Engineer: The target is a MarR family DNA-binding transcriptional regulator from Rhodospirillales, possibly just one domain of it: MTRADNRTANLLGAFALVTMDGIRSELGDLTAIGESDWAALIVLGQSPGITVDRLARIVHLSQPGAVRLVDRLAEEGWVERKLGNDRRARPLQLTAAGERMVRAMLLGRERVLAGALSALDAEERATLSELLDKMLRAAARERDEVSTDSACRLCDERACPQDRCPLTPGCGVVA

The starting design is a 63-residue minibinder: HNSEIEIAEALIDIAEEMLEEGYRELREGKVKDPEEKEIIMLIAEILSKKIKELFKWLAKQQQ

A model of the two together, with the target as the first chain:
């Protein structure tokens, strides 16, 4: 890498940290739970019926760790297990309280990201979107579907049509 | 007590709808005027703070 490339890499890393610190602050102000808990709630709200095993892989927990996480979220009144034929395969879904919390989490995340993007005009934002799309497509070619779902674990999937998603083009694998 | 919880939940729903609309307009570039962007962001800050307060109040009601 050239000296200019080294500076660009530093800026990319610093922006990522500043952005994630802002998101952590917003979500932490809503509720005092861990980052895996936030991600699990958001994923559950956007992938109804997901199994505990698949959730564990997305949030990087062991299966027993994911069970404990789900139990904790159920104790908070945000998640419930629906009646099913198999204890391990019982569908997970959000309660009404959980749905409100997830919506608030996504809006808090949006506030941080809208704030960052406000420094750019419309042409600059379009260019940035193209560059991010390009870099994410390159990264996605070396990942499986679970790793790709993990990258989007805090995302609002409604903003990313599946046919234009750089990480999972045309794929609704978490559904 | 139960009606207060229902009111808080309704206020969260309303505030969230307003925030979603404001952020959508900013994200889609429909707001060009810098002063208008500042007003939308200020309103979003106020609504975000209120939502956080309402969730904290609701959490205490579940005790």

How does it sit?

Analyst: All structures and outcomes here are computed rather than measured. On the binder's first helix, Glu9, Glu16, Glu20 and Arg27 form salt bridges with target Arg100, Arg103 and Glu110, while Leu19 and Tyr23 rest on target Leu107. On its second helix, Lys52 pairs with target Glu26 and Asp29, and Phe55 nestles among target Leu30, Arg100, Met101 and Ala104.

Engineer: Does binding get worse or better with Glu20→Asp and Phe55→Trp in the binder?

Analyst: Worse, the predictions say. The mutant has no reliable pose. A shorter acid may not reach target Arg103, and tryptophan may crowd the phenylalanine's niche, but either could be responsible.

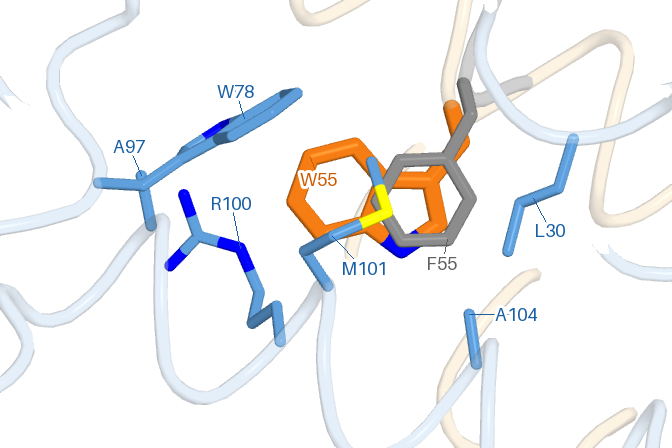
Phe55→Trp near target Leu30, Arg100, Met101 and Ala104, with the old side chain gray, the new one orange and target residues blue. In every panel, a dashed line is a polar contact in that particular model; the text counts only contacts that most of the models share.

Engineer: Does a mutant with Glu20→Leu and Lys32→Phe lose or gain affinity?

Analyst: It loses a great deal of predicted affinity and has no dependable placement. Leucine cannot keep the salt bridge to target Arg103. Lys32, in a loop, has no lasting target contact, though its replacement may also matter.

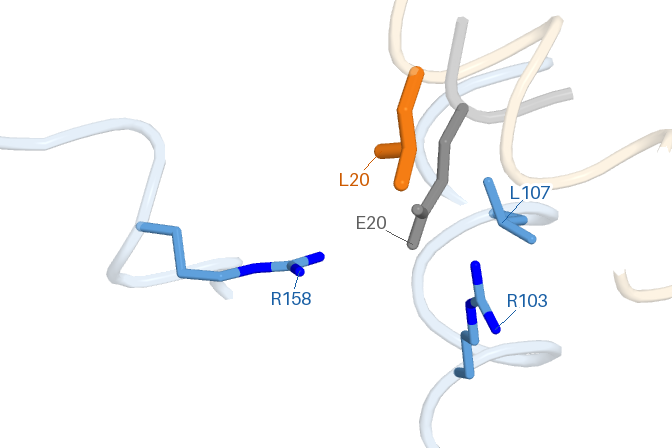
Glu20→Leu, overlaid on the baseline pose, near target Arg103 and Leu107.

Engineer: True or false: with Glu20→Arg and Leu26→Phe, the binder no longer binds as well.

Analyst: True, it is predicted to bind far less well, with its position uncertain. Arginine would put a positive charge beside target Arg103. Binder Leu26 only grazes target Arg125, but its share is unknown.

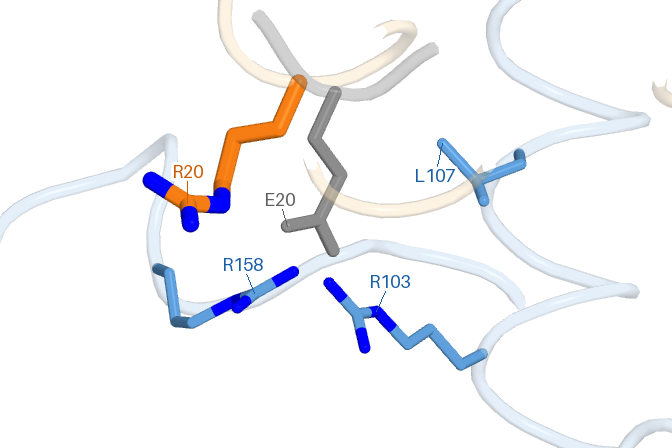
Glu20→Arg, overlaid on the baseline pose, near target Arg103 and Leu107.

Engineer: How does Glu16→Ile affect the bound state?

Analyst: The modelled bound state is greatly stabilised, and this mutant becomes the baseline. The salt bridge to target Arg103 and the hydrogen bond to target Ala104's backbone go, and Tyr23 leaves target Arg111. Isoleucine, however, lies against target Arg100 as well as Arg103 and Leu107. Leucine and the arginines' carbon stems probably form a greasy patch that suits a nonpolar residue.

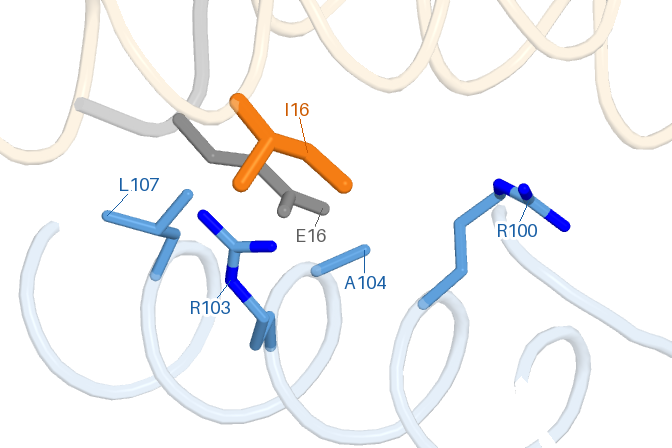
Glu16→Ile among target Arg100, Arg103, Ala104 and Leu107.

Engineer: Does Tyr23→Gln improve binding?

Analyst: No, predicted binding stays about the same. Where the ring leans on target Leu107 and Glu110, glutamine hydrogen-bonds to Glu110, Arg111 and Leu107's backbone. Binder Ser48 also bonds to Arg111, but Ile16 loses Leu107, so the changes may cancel.

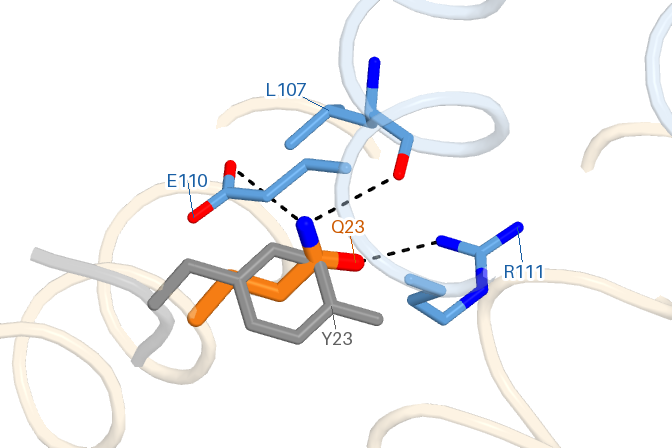
Tyr23→Gln beside target Leu107, Glu110 and Arg111.

Engineer: Is binding worse or better with Tyr23→Gln plus Ala44→Asp?

Analyst: Most likely neither, as modelled. Glutamine keeps tyrosine's neighbours, and aspartate bridges to target Arg111 where alanine has no regular partner. That brings no net gain, so neither mutation is kept.

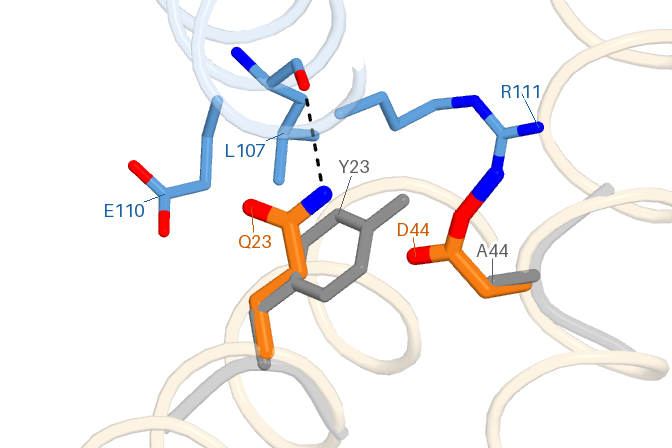
Tyr23→Gln and Ala44→Asp with target Leu107, Glu110 and Arg111.

Engineer: Does Ser48→Thr lose or gain affinity?

Analyst: Neither, in the prediction. Serine just brushes target Arg111 and threonine sits against it, apparently too small a difference to matter.

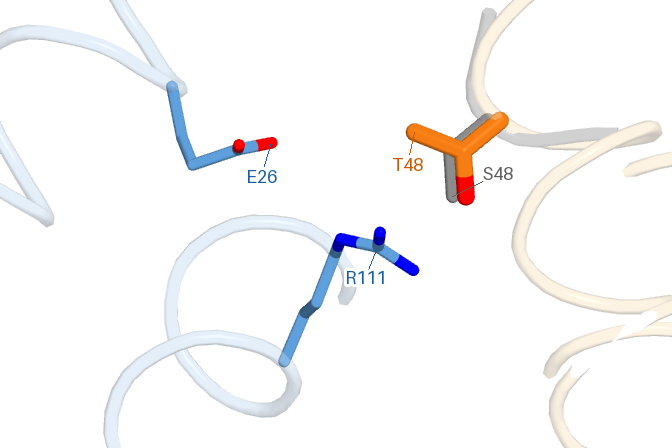
Ser48→Thr near target Glu26 and Arg111.

Engineer: True or false: Glu25→Leu with Gln62→Lys weakens binding.

Analyst: False, it is expected to bind about as well. Position 25 stays clear of the target. Near the binder's end, lysine turns a glancing contact with target Glu76 into a hydrogen bond to its backbone, and Tyr23 regains target Arg111. The baseline stands.

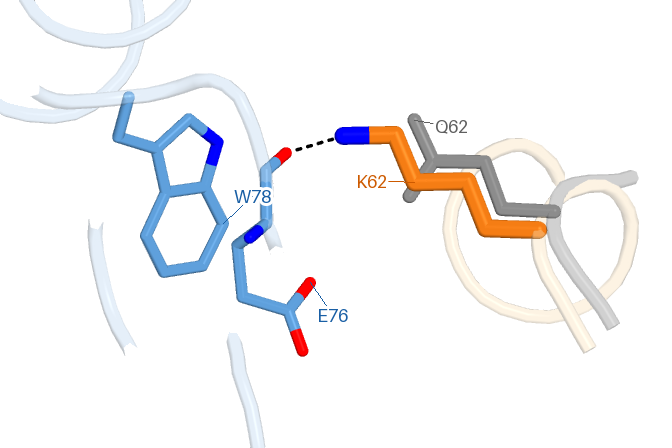
Gln62→Lys near target Glu76 and Trp78.

Engineer: What does Ile16→Arg do to the bound state?

Analyst: It is strongly destabilised in the prediction, with no trustworthy pose. Arginine would replace snug nonpolar packing with a positive charge between target Arg100 and Arg103, so repulsion is plausible.

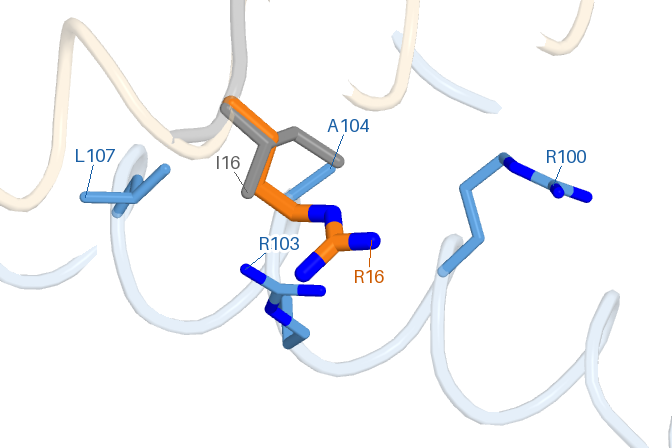
Ile16→Arg, overlaid on the baseline pose, near target Arg100, Arg103 and Leu107.

Engineer: Do Glu45→Lys and Ile51→Met improve binding?

Analyst: No, predicted binding is much worse, and the placement is unresolved. Glu45 skims target Arg111, which could repel lysine. Ile51 skims target Leu30 and Ala104, where methionine might fit poorly. The two effects cannot be separated.

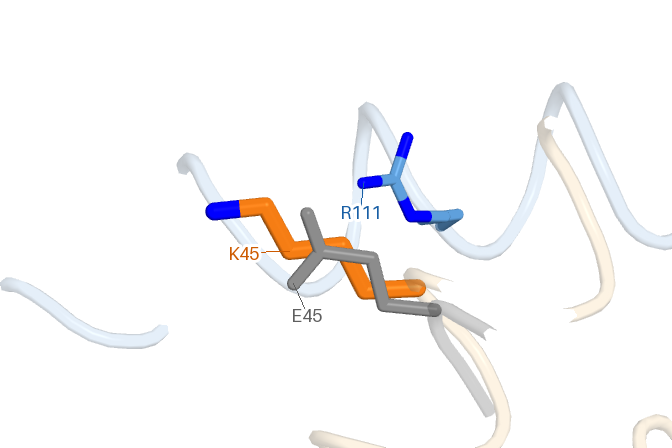
Glu45→Lys, overlaid on the baseline pose, near target Arg111.

Engineer: Is binding worse or better with Leu19→Phe and Glu20→Asp?

Analyst: Much worse, as computed. Aspartate trades target Arg103 for Arg158 and lies near the like-charged target Glu110. Phenylalanine adds target Arg111 to its Leu107 contact, while Tyr23 shifts off Leu107 toward target Arg111 and Ala114. Either disturbance could be costly.

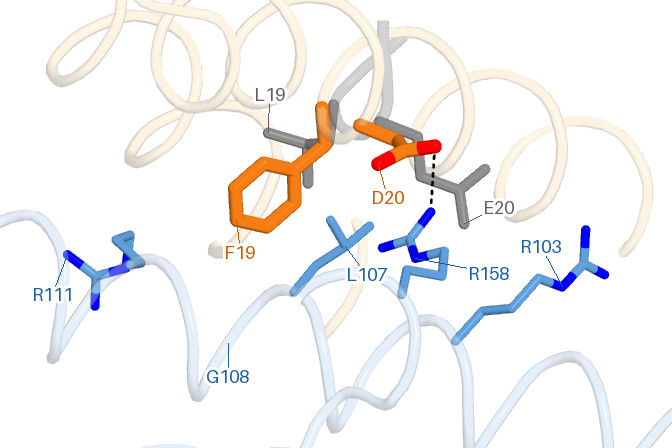
Leu19→Phe and Glu20→Asp near target Arg103, Leu107, Arg111 and Arg158.

Engineer: Does Glu20→Leu with Ser48→Asp lose or gain affinity?

Analyst: Predicted affinity falls sharply. Leucine keeps target Leu107 but gives up the Arg103 bridge, and Ile16 slips from target Arg100 to Ala104. New salt bridges, from Asp48 to target Arg111 and from binder Asp13 and Glu17 to Arg103, do not rescue the mutant.

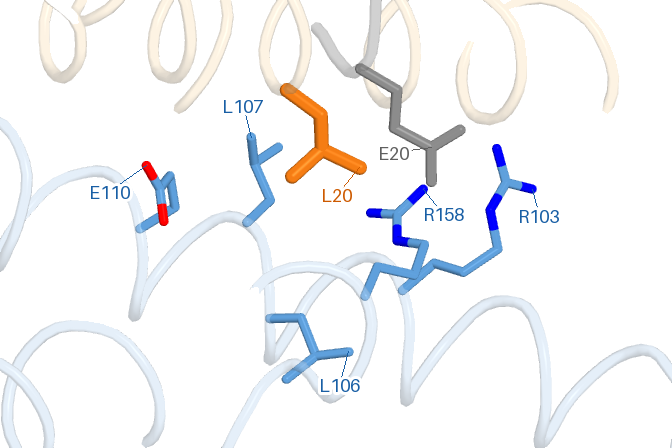
Glu20→Leu near target Arg103, Leu107 and Glu110.

Engineer: True or false: Glu20→Ala with Lys52→Glu weakens binding.

Analyst: True, it is predicted to bind far less well. Alanine loses target Arg103 and hardly reaches Leu107. Position 52 now presents an acid to target Glu26 and Asp29, turning attraction into likely repulsion, and Ile16 again leaves target Arg100. Both mutations could contribute.

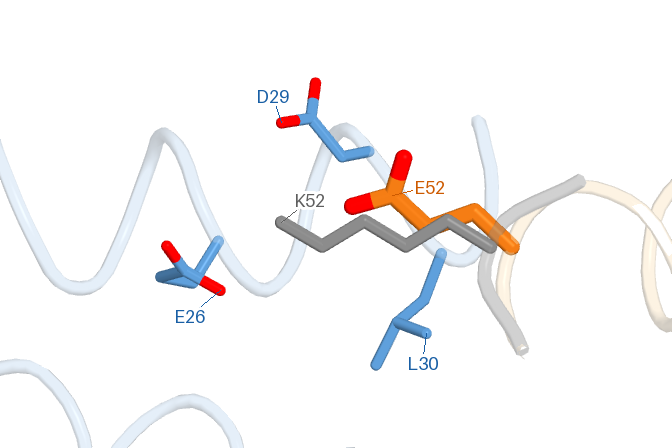
Lys52→Glu facing target Glu26, Asp29 and Leu30.

Engineer: How does Glu45→Asp affect the bound state?

Analyst: The modelled bound state is essentially unaltered. A fleeting contact with target Arg111 becomes a salt bridge, and Tyr23 also meets that arginine. Such a pairing may be too exposed to water to add much.

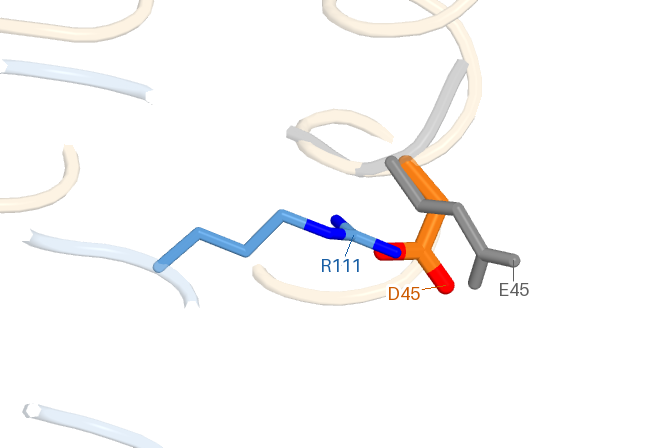
Glu45→Asp beside target Arg111.

Engineer: Does Ala44→Asp with Gln62→Lys improve binding?

Analyst: Yes, predicted binding goes up, and both mutations join the baseline. Aspartate adds a salt bridge to target Arg111, lysine hydrogen-bonds to target Glu76's backbone, and Tyr23 regains Arg111. Each mutation appeared earlier in a neutral pair, so small benefits may be adding up, but neither earns the credit alone.

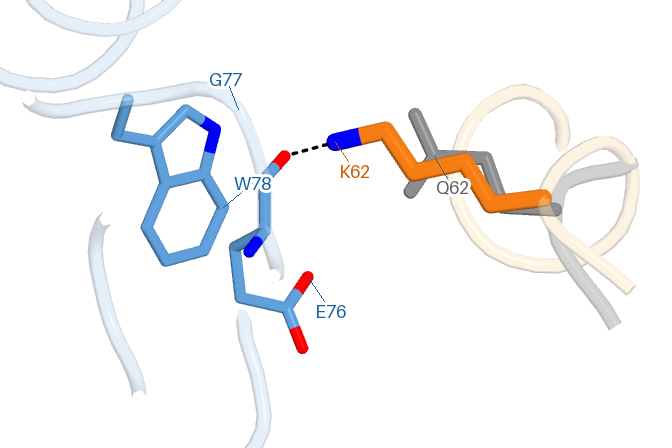
Gln62→Lys beside target Glu76, Gly77 and Trp78.

Engineer: Is binding worse or better with Ser48→Thr and Glu53→Ala?

Analyst: Worse, in the prediction. Threonine again settles against target Arg111, and position 53 has no sustained target contact either way. The contacts do not explain the drop.

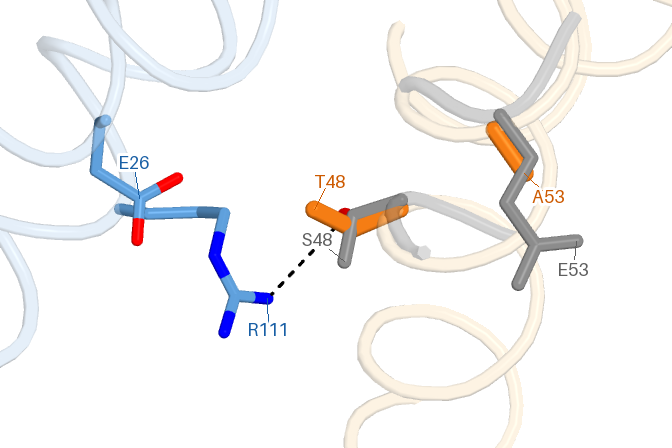
Ser48→Thr and Glu53→Ala, with target Glu26 and Arg111.

Engineer: Does Leu19→Ile with Arg27→Tyr lose or gain affinity?

Analyst: It loses predicted affinity. Isoleucine keeps target Leu107, but tyrosine offers target Glu110 only a hydrogen bond in place of a salt bridge, and Tyr23 loses target Arg111. The missing charge is a plausible cause, though position 19 may contribute.

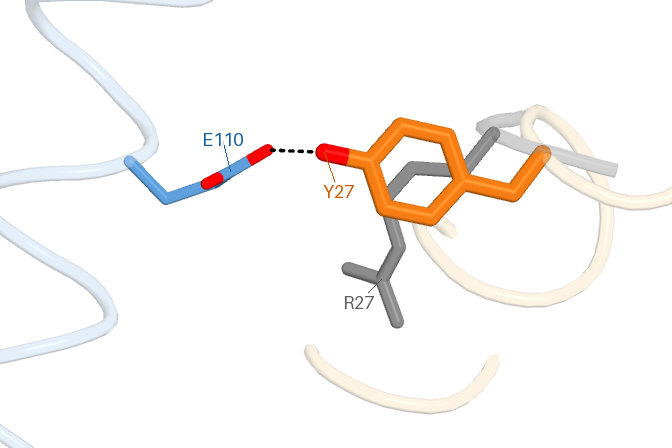
Arg27→Tyr beside target Glu110.

Engineer: True or false: Ser3→Glu with Ala10→Glu weakens binding.

Analyst: False, predicted binding is about the same. Neither first-helix position engages the target before or after, so the baseline stays.

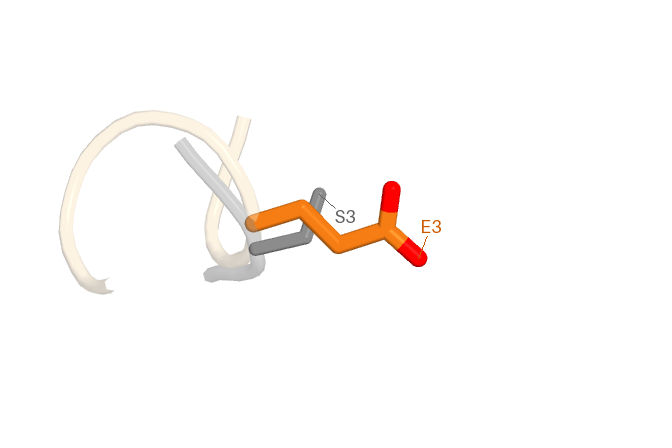
Ser3→Glu, with no target residue close enough to draw.

Engineer: What does Phe55→Trp alone do to the bound state?

Analyst: The computed bound state is strongly destabilised. Tryptophan keeps target Arg100, Met101 and Ala104 but loses Leu30. The larger ring probably cannot seat itself as phenylalanine does, which may also bear on the earlier mutant carrying it.

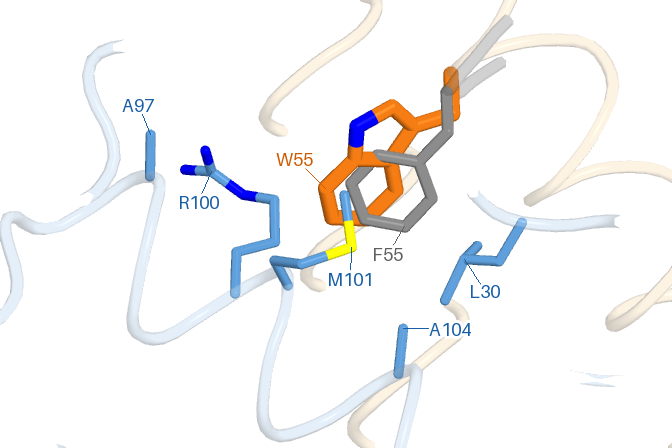
Phe55→Trp among target Leu30, Arg100, Met101 and Ala104.

Engineer: Which design comes out best?

Analyst: The one carrying Glu16→Ile, Ala44→Asp and Gln62→Lys. It is predicted to bind far better than the start, with a confidently modelled interface: HNSEIEIAEALIDIAIEMLEEGYRELREGKVKDPEEKEIIMLIDEILSKKIKELFKWLAKQKQ

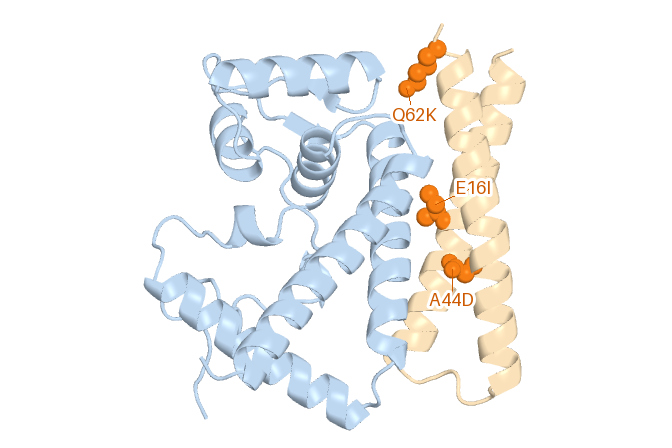
The final complex, target pale blue and binder pale orange, with side chains that differ from the start as orange spheres.

Engineer: What does this target want from a binder?

Analyst: The predictions favor nonpolar packing bordered by matched charges. The clearest preferences are isoleucine at binder position 16, against target Arg100, Arg103 and Leu107, and phenylalanine at 55, reaching target Leu30 and Met101. Leu19 and Tyr23 cover target Leu107, although glutamine is tolerated at 23.

Around these, they favor keeping Glu20 for target Arg103, Arg27 for target Glu110, and Lys52 for target Glu26 and Asp29. Every mutant replacing one of those fares worse, though always with a second mutation present. Asp44 at target Arg111 and Lys62 at target Glu76 help as a pair.

They disfavor arginine at 16, tryptophan at 55 and, more tentatively, reversed charges at 20, 45 or 52. Extra polar contacts around target Arg111 do not by themselves promise tighter predicted binding.